Researcher: The target is the plasmid stabilization system protein ParE, from an unclassified Imperialibacter.

Target sequence: MGDTRTVVWSMESSKRIEEIKDFIRLKWTEKEVGMFLLDLRKFESIVKKFPYAYPSSPSVPEIRRAVISKHNSVVYQIDDNTVRVLTVFDNLKDNE

Starting binder: SEEEELYNRPFREFNRFLDRLSREIVDNDDVSDDEFSEEYFRRRMNRFVKRMAKRQGLSDEQEKSFKDAGDDLIKIIYDVVKEIKN

A model of the two together, with the target as the first chain:
Amino acid sequence: MGDTRTVVWSMESSKRIEEIKDFIRLKWTEKEVGMFLLDLRKFESIVKKFPYAYPSSPSVPEIRRAVISKHNSVVYQIDDNTVRVLTVFDNLKDNE
Amino acid sequence: SEEEELYNRPFREFNRFLDRLSREIVDNDDVSDDEFSEEYFRRRMNRFVKRMAKRQGLSDEQEKSFKDAGDDLIKIIYDVVKEIKN
Repeated sequence: MGDTRTVVWSMESSKRIEEIKDFIRLKWTEKEVGMFLLDLRKFESIVKKFPYAYPSSPSVPEIRRAVISKHNSVVYQIDDNTVRVLTVFDNLKDNE
Repeated sequence: SEEEELYNRPFREFNRFLDRLSREIVDNDDVSDDEFSEEYFRRRMNRFVKRMAKRQGLSDEQEKSFKDAGDDLIKIIYDVVKEIKN
């Protein structure tokens, strides 16, 4: 299909990604940083083709959450022909 | 939405298989082995997509979307895993 959307990573999401990378480096290795970045690349490839595939929030229907690994989720919204990534977070805090 | 209804159920099945295949690629200690080559995993993904499309009654357009996504994702996963393990 030719209906591929542009993905835009917000300043907040970029900041959170760098924080997560730094945390991983402190506890683990560059290999685990690579695995995290892989999860993000998979998400980006998926959401370009299937922007509506991940569930929306009941309270804010245009906000969607992609669980990209057992550790992390990506929060995004769909805006005309753009997928706007709002933040990235740790799943262990997803009860709130 | 109409797009959400067309893709949600097959996407969940696709994503579940993708996660499994991704873990197999990551856990493979010898990614240079011809038996476990990128082509091998691409064929497995393509076969899964074809079977899923038939089982769920997907249109040709839907099936092509999942096939193209699968081709892209297998390449991404394999390239990154090779980089990480070297």

Modeller: All structures and changes in binding here are predictions, not measurements.

Researcher: What do the binder mutations E61→W/F66→W, both in helix 3, do?

Modeller: Predicted binding is weaker, so the starting binder remains the working design. Position 61 has no stable partner either way. W66 still meets target F50, but binder F11 loses that ring and binder A69 loses target K49. The larger indole may crowd its neighbours.

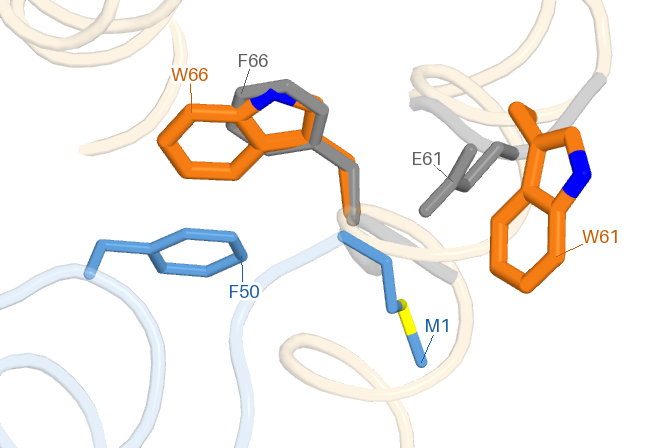
F66→W/E61→W near target M1 and F50, with old side chains gray, new ones orange and target residues blue. Only one of the repeated predictions is pictured each time, with dashes for its possible hydrogen bonds; some don't hold up in repeat predictions, and the text doesn't count them.

Researcher: And E3→R in helix 1, together with F66→V?

Modeller: Predicted binding is far weaker. Binder E3 lay against target Y52 and F66 against target F50, but the variant cannot be placed reliably. Reversing a charge and removing an aromatic ring could each contribute.

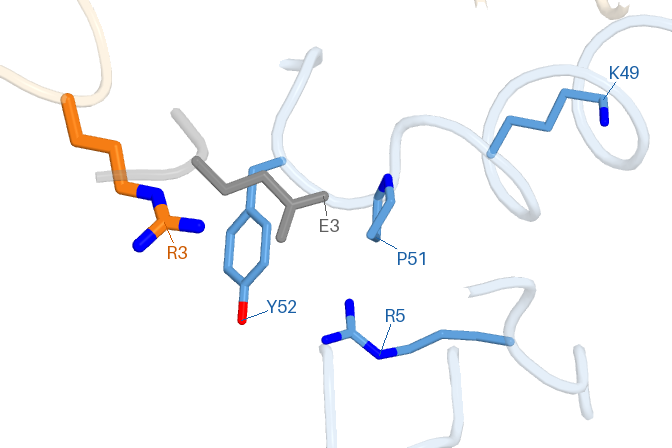
E3→R overlaid on the earlier pose, near target R5, K49, P51 and Y52.

Researcher: What about I76→D/V80→W, further along helix 3?

Modeller: They weaken predicted binding greatly. V80 touched target L38, and W80 adds target M35 and G34, hydrogen bonding to the latter's backbone. But D76 only grazes target R41, where isoleucine packed, and binder A69 and L73 lose target F50 and I46 respectively. The local gains seem to cost packing elsewhere.

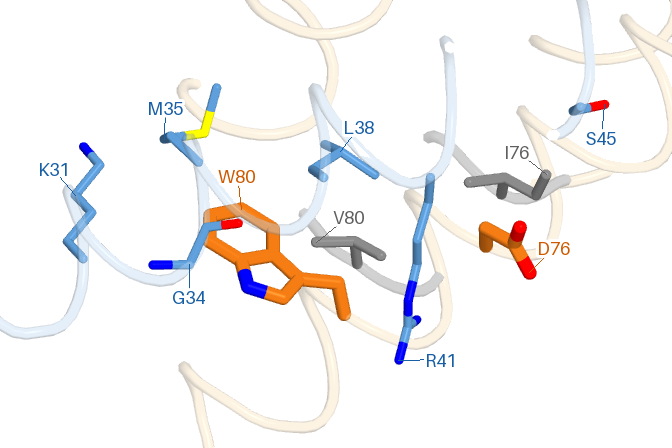
I76→D/V80→W with target G34, M35, L38 and R41.

Researcher: How does E24→D/V80→D fare?

Modeller: Predicted binding is stronger, and this becomes the working design. D80 keeps valine's contact with target L38 and adds packing and a salt bridge with target R41. That charge pairing is the likely reason, since position 24 in helix 1 has no lasting contact before or after, though neither mutation is tested alone.

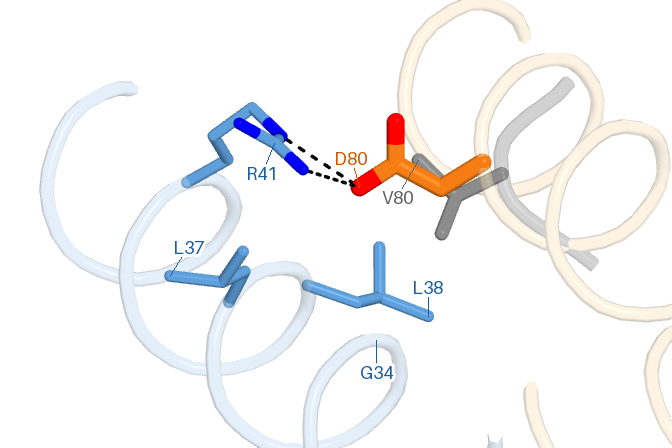
V80→D beside target G34, L37, L38 and R41.

Researcher: What happens with L6→N/E35→P, in helix 1 and a loop?

Modeller: This round gives weaker predicted binding. Neither position holds the target in either form, yet binder E3 loses target Y52 and binder Y7 loses target F50. The effect may be indirect, and the contacts don't reveal its cause.

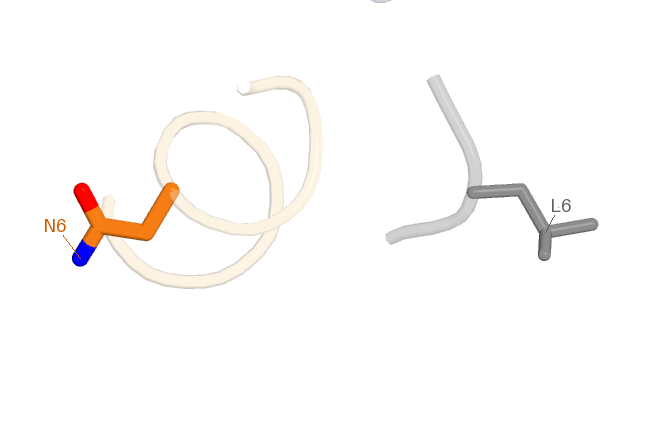
L6→N with the old binder overlaid on the new pose and no target residue close enough to draw.

Researcher: And L18→V/L73→A, which shortens leucines in helices 1 and 3?

Modeller: Binding is predicted to be much weaker. L73 rested on target K42 and I46, whereas alanine merely brushes target S45. Position 18 stays marginal. Lost hydrophobic packing at 73 probably outweighs a new salt bridge from binder D19 to target K42.

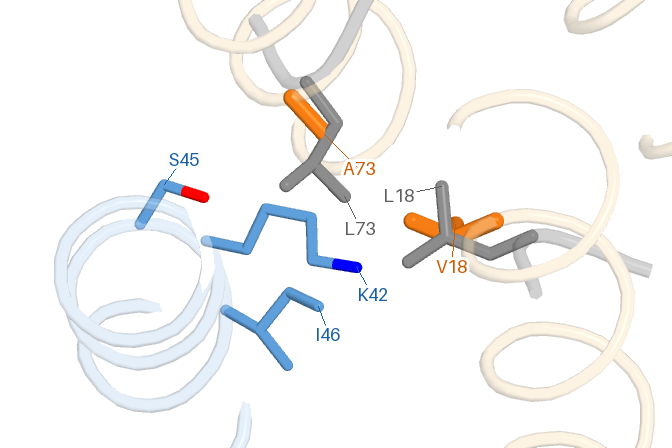
L18→V/L73→A facing target K42, S45 and I46.

Researcher: What does Y7→F/L18→F do in helix 1?

Modeller: It makes predicted binding far weaker. F7 keeps tyrosine's contact with target F50, and F18 reaches target K42 where leucine only skimmed target I46. However, binder F11 loses target F50, so the aromatic cluster may be disturbed.

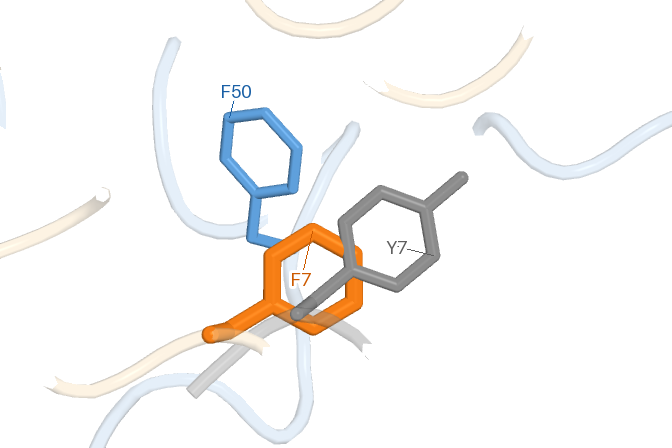
Y7→F next to target F50.

Researcher: How about E3→A/D80→T?

Modeller: Predicted binding is essentially unchanged, and the working design stays. A3 gives up glutamate's packing with target M1 and Y52. T80 keeps target L38 and replaces the salt bridge to target R41 with a hydrogen bond. Binder E83 now pairs with that arginine, which may compensate.

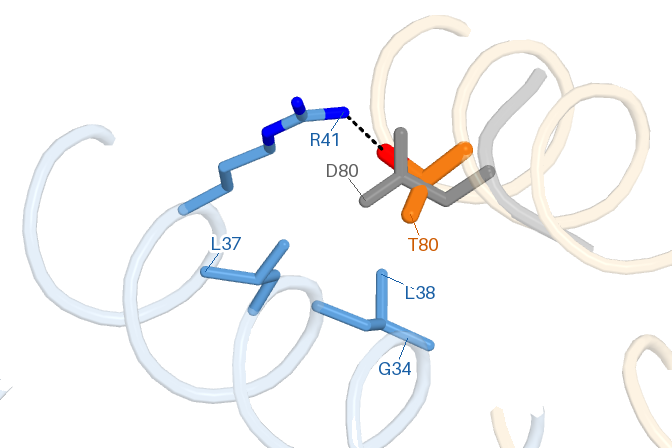
D80→T beside target G34, L37, L38 and R41.

Researcher: What comes of F11→Y/D68→E, in helices 1 and 3?

Modeller: Weaker predicted binding. F11 sat among target I46, F50, A53 and Y54, and tyrosine retains only F50 and A53. Its hydroxyl may suit this largely nonpolar patch poorly. Position 68 also loses its faint contact with target K49.

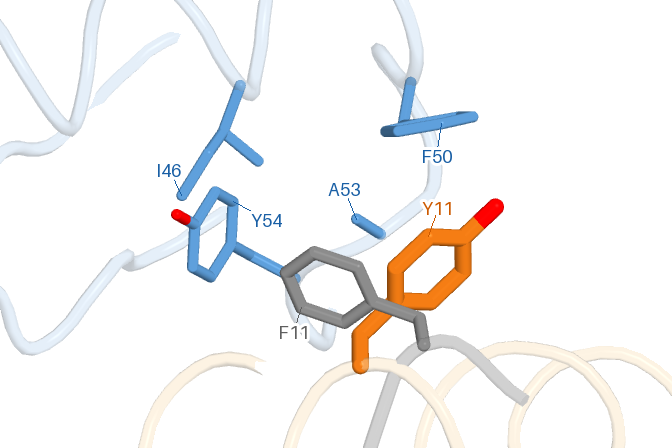
F11→Y among target I46, F50, A53 and Y54.

Researcher: And L73→F/I77→V, a turn apart in helix 3?

Modeller: Predicted binding weakens sharply. F73 keeps target K42 but loses I46, while position 77 moves from target K42 to L38. The binder shifts, and new salt bridges to target K42 and K49 don't rescue it. Shape appears to matter here, beyond hydrophobicity alone.

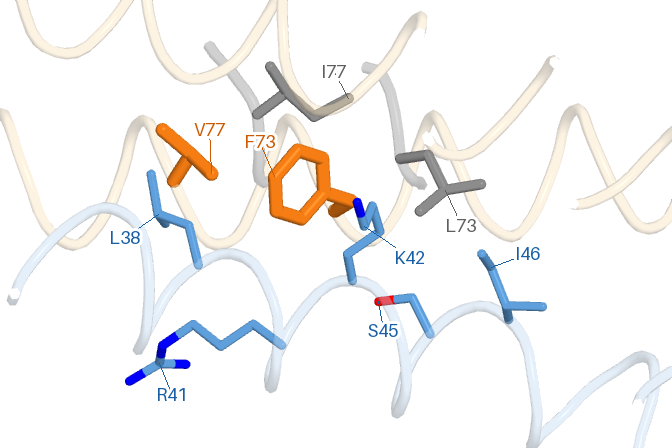
L73→F/I77→V facing target L38, K42 and I46.

Researcher: What about E4→V/D80→M, replacing an acid in each of those two helices?

Modeller: The prediction is weaker binding. E4, in helix 1, paired with target R64, and D80 with target R41, and both salt bridges vanish. V4 hardly reaches target Y52 and A53, while M80 lies against target L37, L38 and R41. Nonpolar contact apparently cannot replace the two charge pairs.

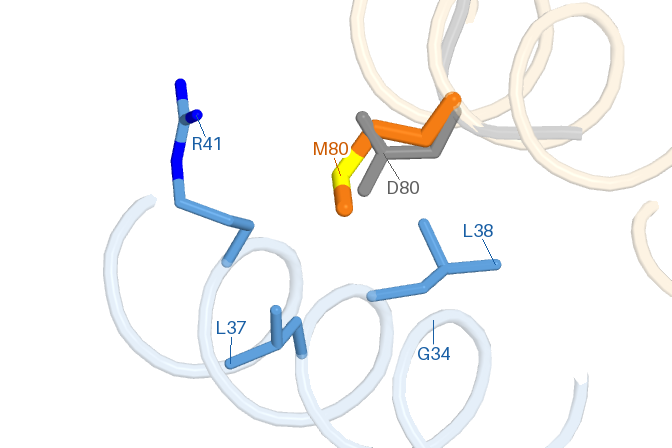
D80→M beside target G34, L37, L38 and R41.

Researcher: How does S65→T/I74→V, in helix 3, turn out?

Modeller: Binding is predicted to be stronger, so both mutations join the working design. T65 contacts target F50 as serine did, and position 74 still has no steady partner. Binder N8 and E61 gain hydrogen bonds to the backbone of target Y52 and M1 respectively, though binder F11 loses target Y54. Threonine's extra methyl or the smaller valine may seat the helices better.

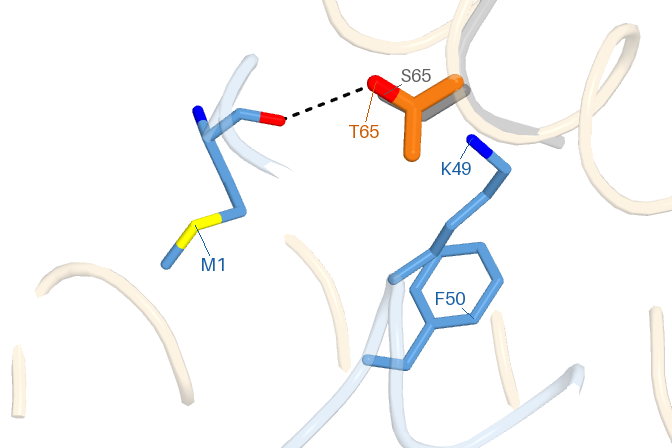
S65→T near target M1, K49 and F50.

Researcher: What follows from F66→Y/I76→E?

Modeller: Much weaker predicted binding. Y66 stays on target F50, and E76 hydrogen bonds to target S45, which isoleucine only grazed. But binder E3 and E4 lose their packing on target Y52, and E3 also leaves target M1. Added polarity on helix 3 may unsettle the fit of helix 1.

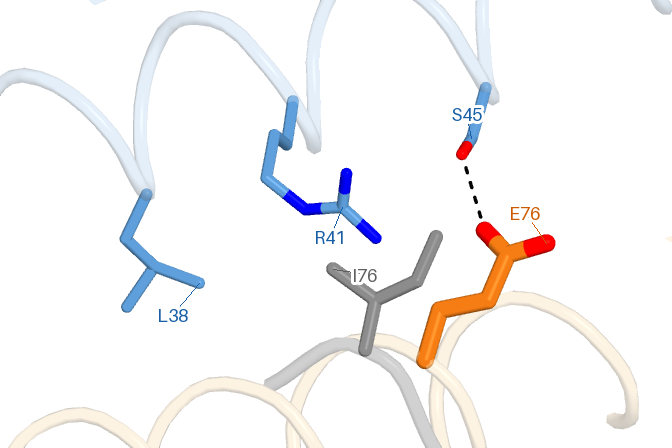
I76→E near target L38, R41 and S45.

Researcher: And F66→L/A69→L, both in helix 3?

Modeller: Predicted binding is far weaker. L66 still meets target F50, and L69 adds target S45 and I46 to alanine's partners, K49 and F50. Meanwhile binder E3, E4 and N8 lose contacts with target M1 or Y52. Bulk at 69 could wedge the surfaces apart, or the missing ring at 66 could be responsible.

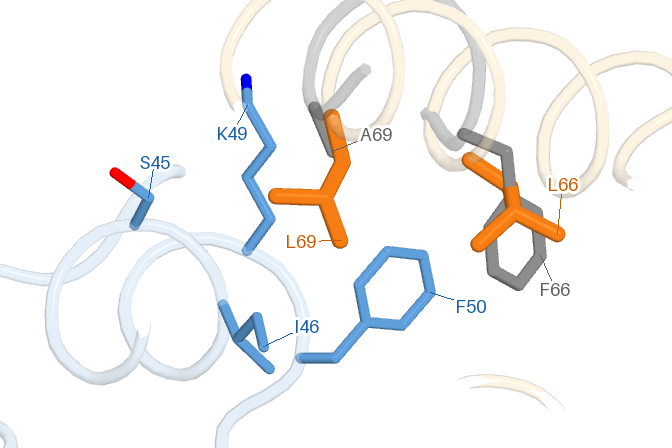
F66→L/A69→L against target S45, I46, K49 and F50.

Researcher: What does the round with E4→M/F11→L show?

Modeller: Predicted binding becomes considerably weaker. Binder M4 keeps target Y52 but cannot form the salt bridge to target R64. L11 touches the same target residues as phenylalanine, I46, F50 and A53, though perhaps less snugly. Binder N8 also loses its hydrogen bond to target Y52.

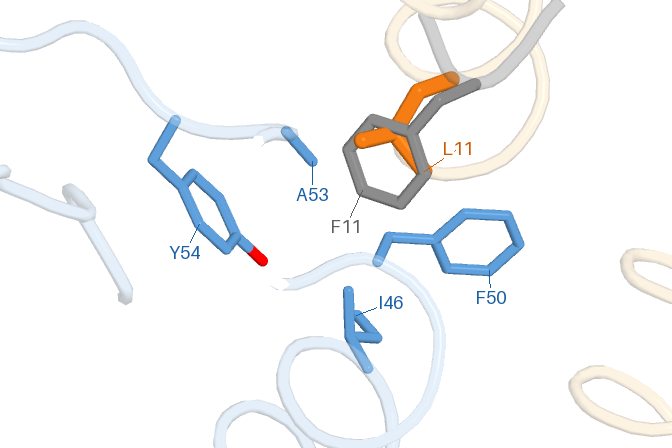
F11→L among target I46, F50, A53 and Y54.

Researcher: How about Y7→F/F66→W?

Modeller: The pair leaves predicted binding far weaker. In the working design, Y7 packs against target M1 and hydrogen bonds to its backbone, and F7, lacking the hydroxyl, does neither. Both new rings touch target F50, but binder F11 loses it, as in the earlier rounds containing either mutation.

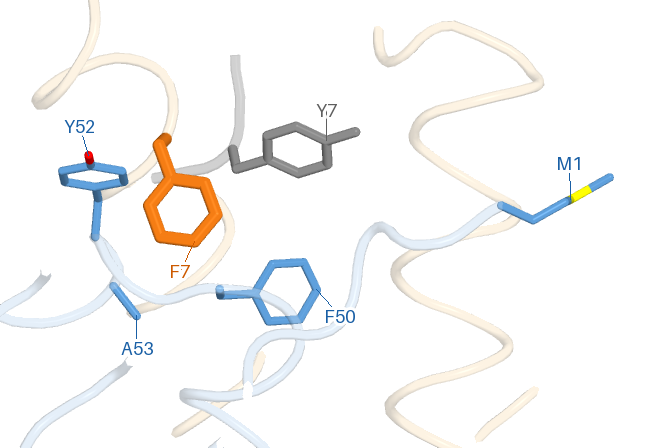
Y7→F near target M1, F50, Y52 and A53.

Researcher: And L73→D/I77→Y?

Modeller: Binding is predicted to be much weaker. L73 covered target K42, S45 and I46, and I77 met target L38 and K42, but the variant has no reliable pose. Burying a charge beside a bulky new ring would plausibly disrupt that packing.

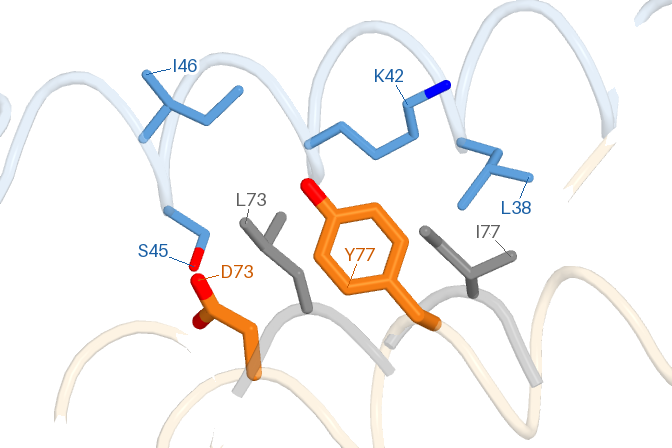
L73→D/I77→Y overlaid on the earlier pose, with target L38, K42, S45 and I46.

Researcher: Which design is best overall?

Modeller: The one carrying E24→D/S65→T/I74→V/V80→D. Its predicted binding is far stronger than the starting binder's, and its interface is modelled with confidence.

Final sequence: SEEEELYNRPFREFNRFLDRLSRDIVDNDDVSDDEFSEEYFRRRMNRFVKRMAKRQGLSDEQEKTFKDAGDDLVKIIYDDVKEIKN

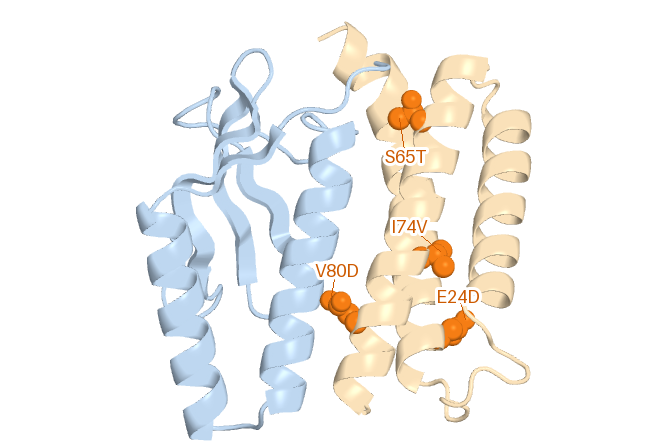
The final complex, with the target pale blue, the binder pale orange and side chains that differ from the start as orange spheres.

Researcher: What does this target want from a binder?

Modeller: The predictions favor a closely fitted, mostly nonpolar centre. Binder Y7, F11, T65, F66 and a small A69 surround target F50, while aliphatic L73, I77 and I84 follow the target helix from I46 back to K31. Around that centre they favor acids at binder positions 4 and 80, facing target R64 and R41, although threonine at 80 is tolerated in a variant where binder E83 supplies the salt bridge. Binder Y7, N8 and E61 add hydrogen bonds to the target backbone.

Because the mutations come in pairs, individual effects remain inferences. Still, the predictions argue against replacing the binder's aromatics at 7, 11 and 66, enlarging 69, changing the leucine at 73, putting an acid at 76, or making 4 and 80 hydrophobic. Extra contact at one position is a poor guide when the rest of the interface loosens.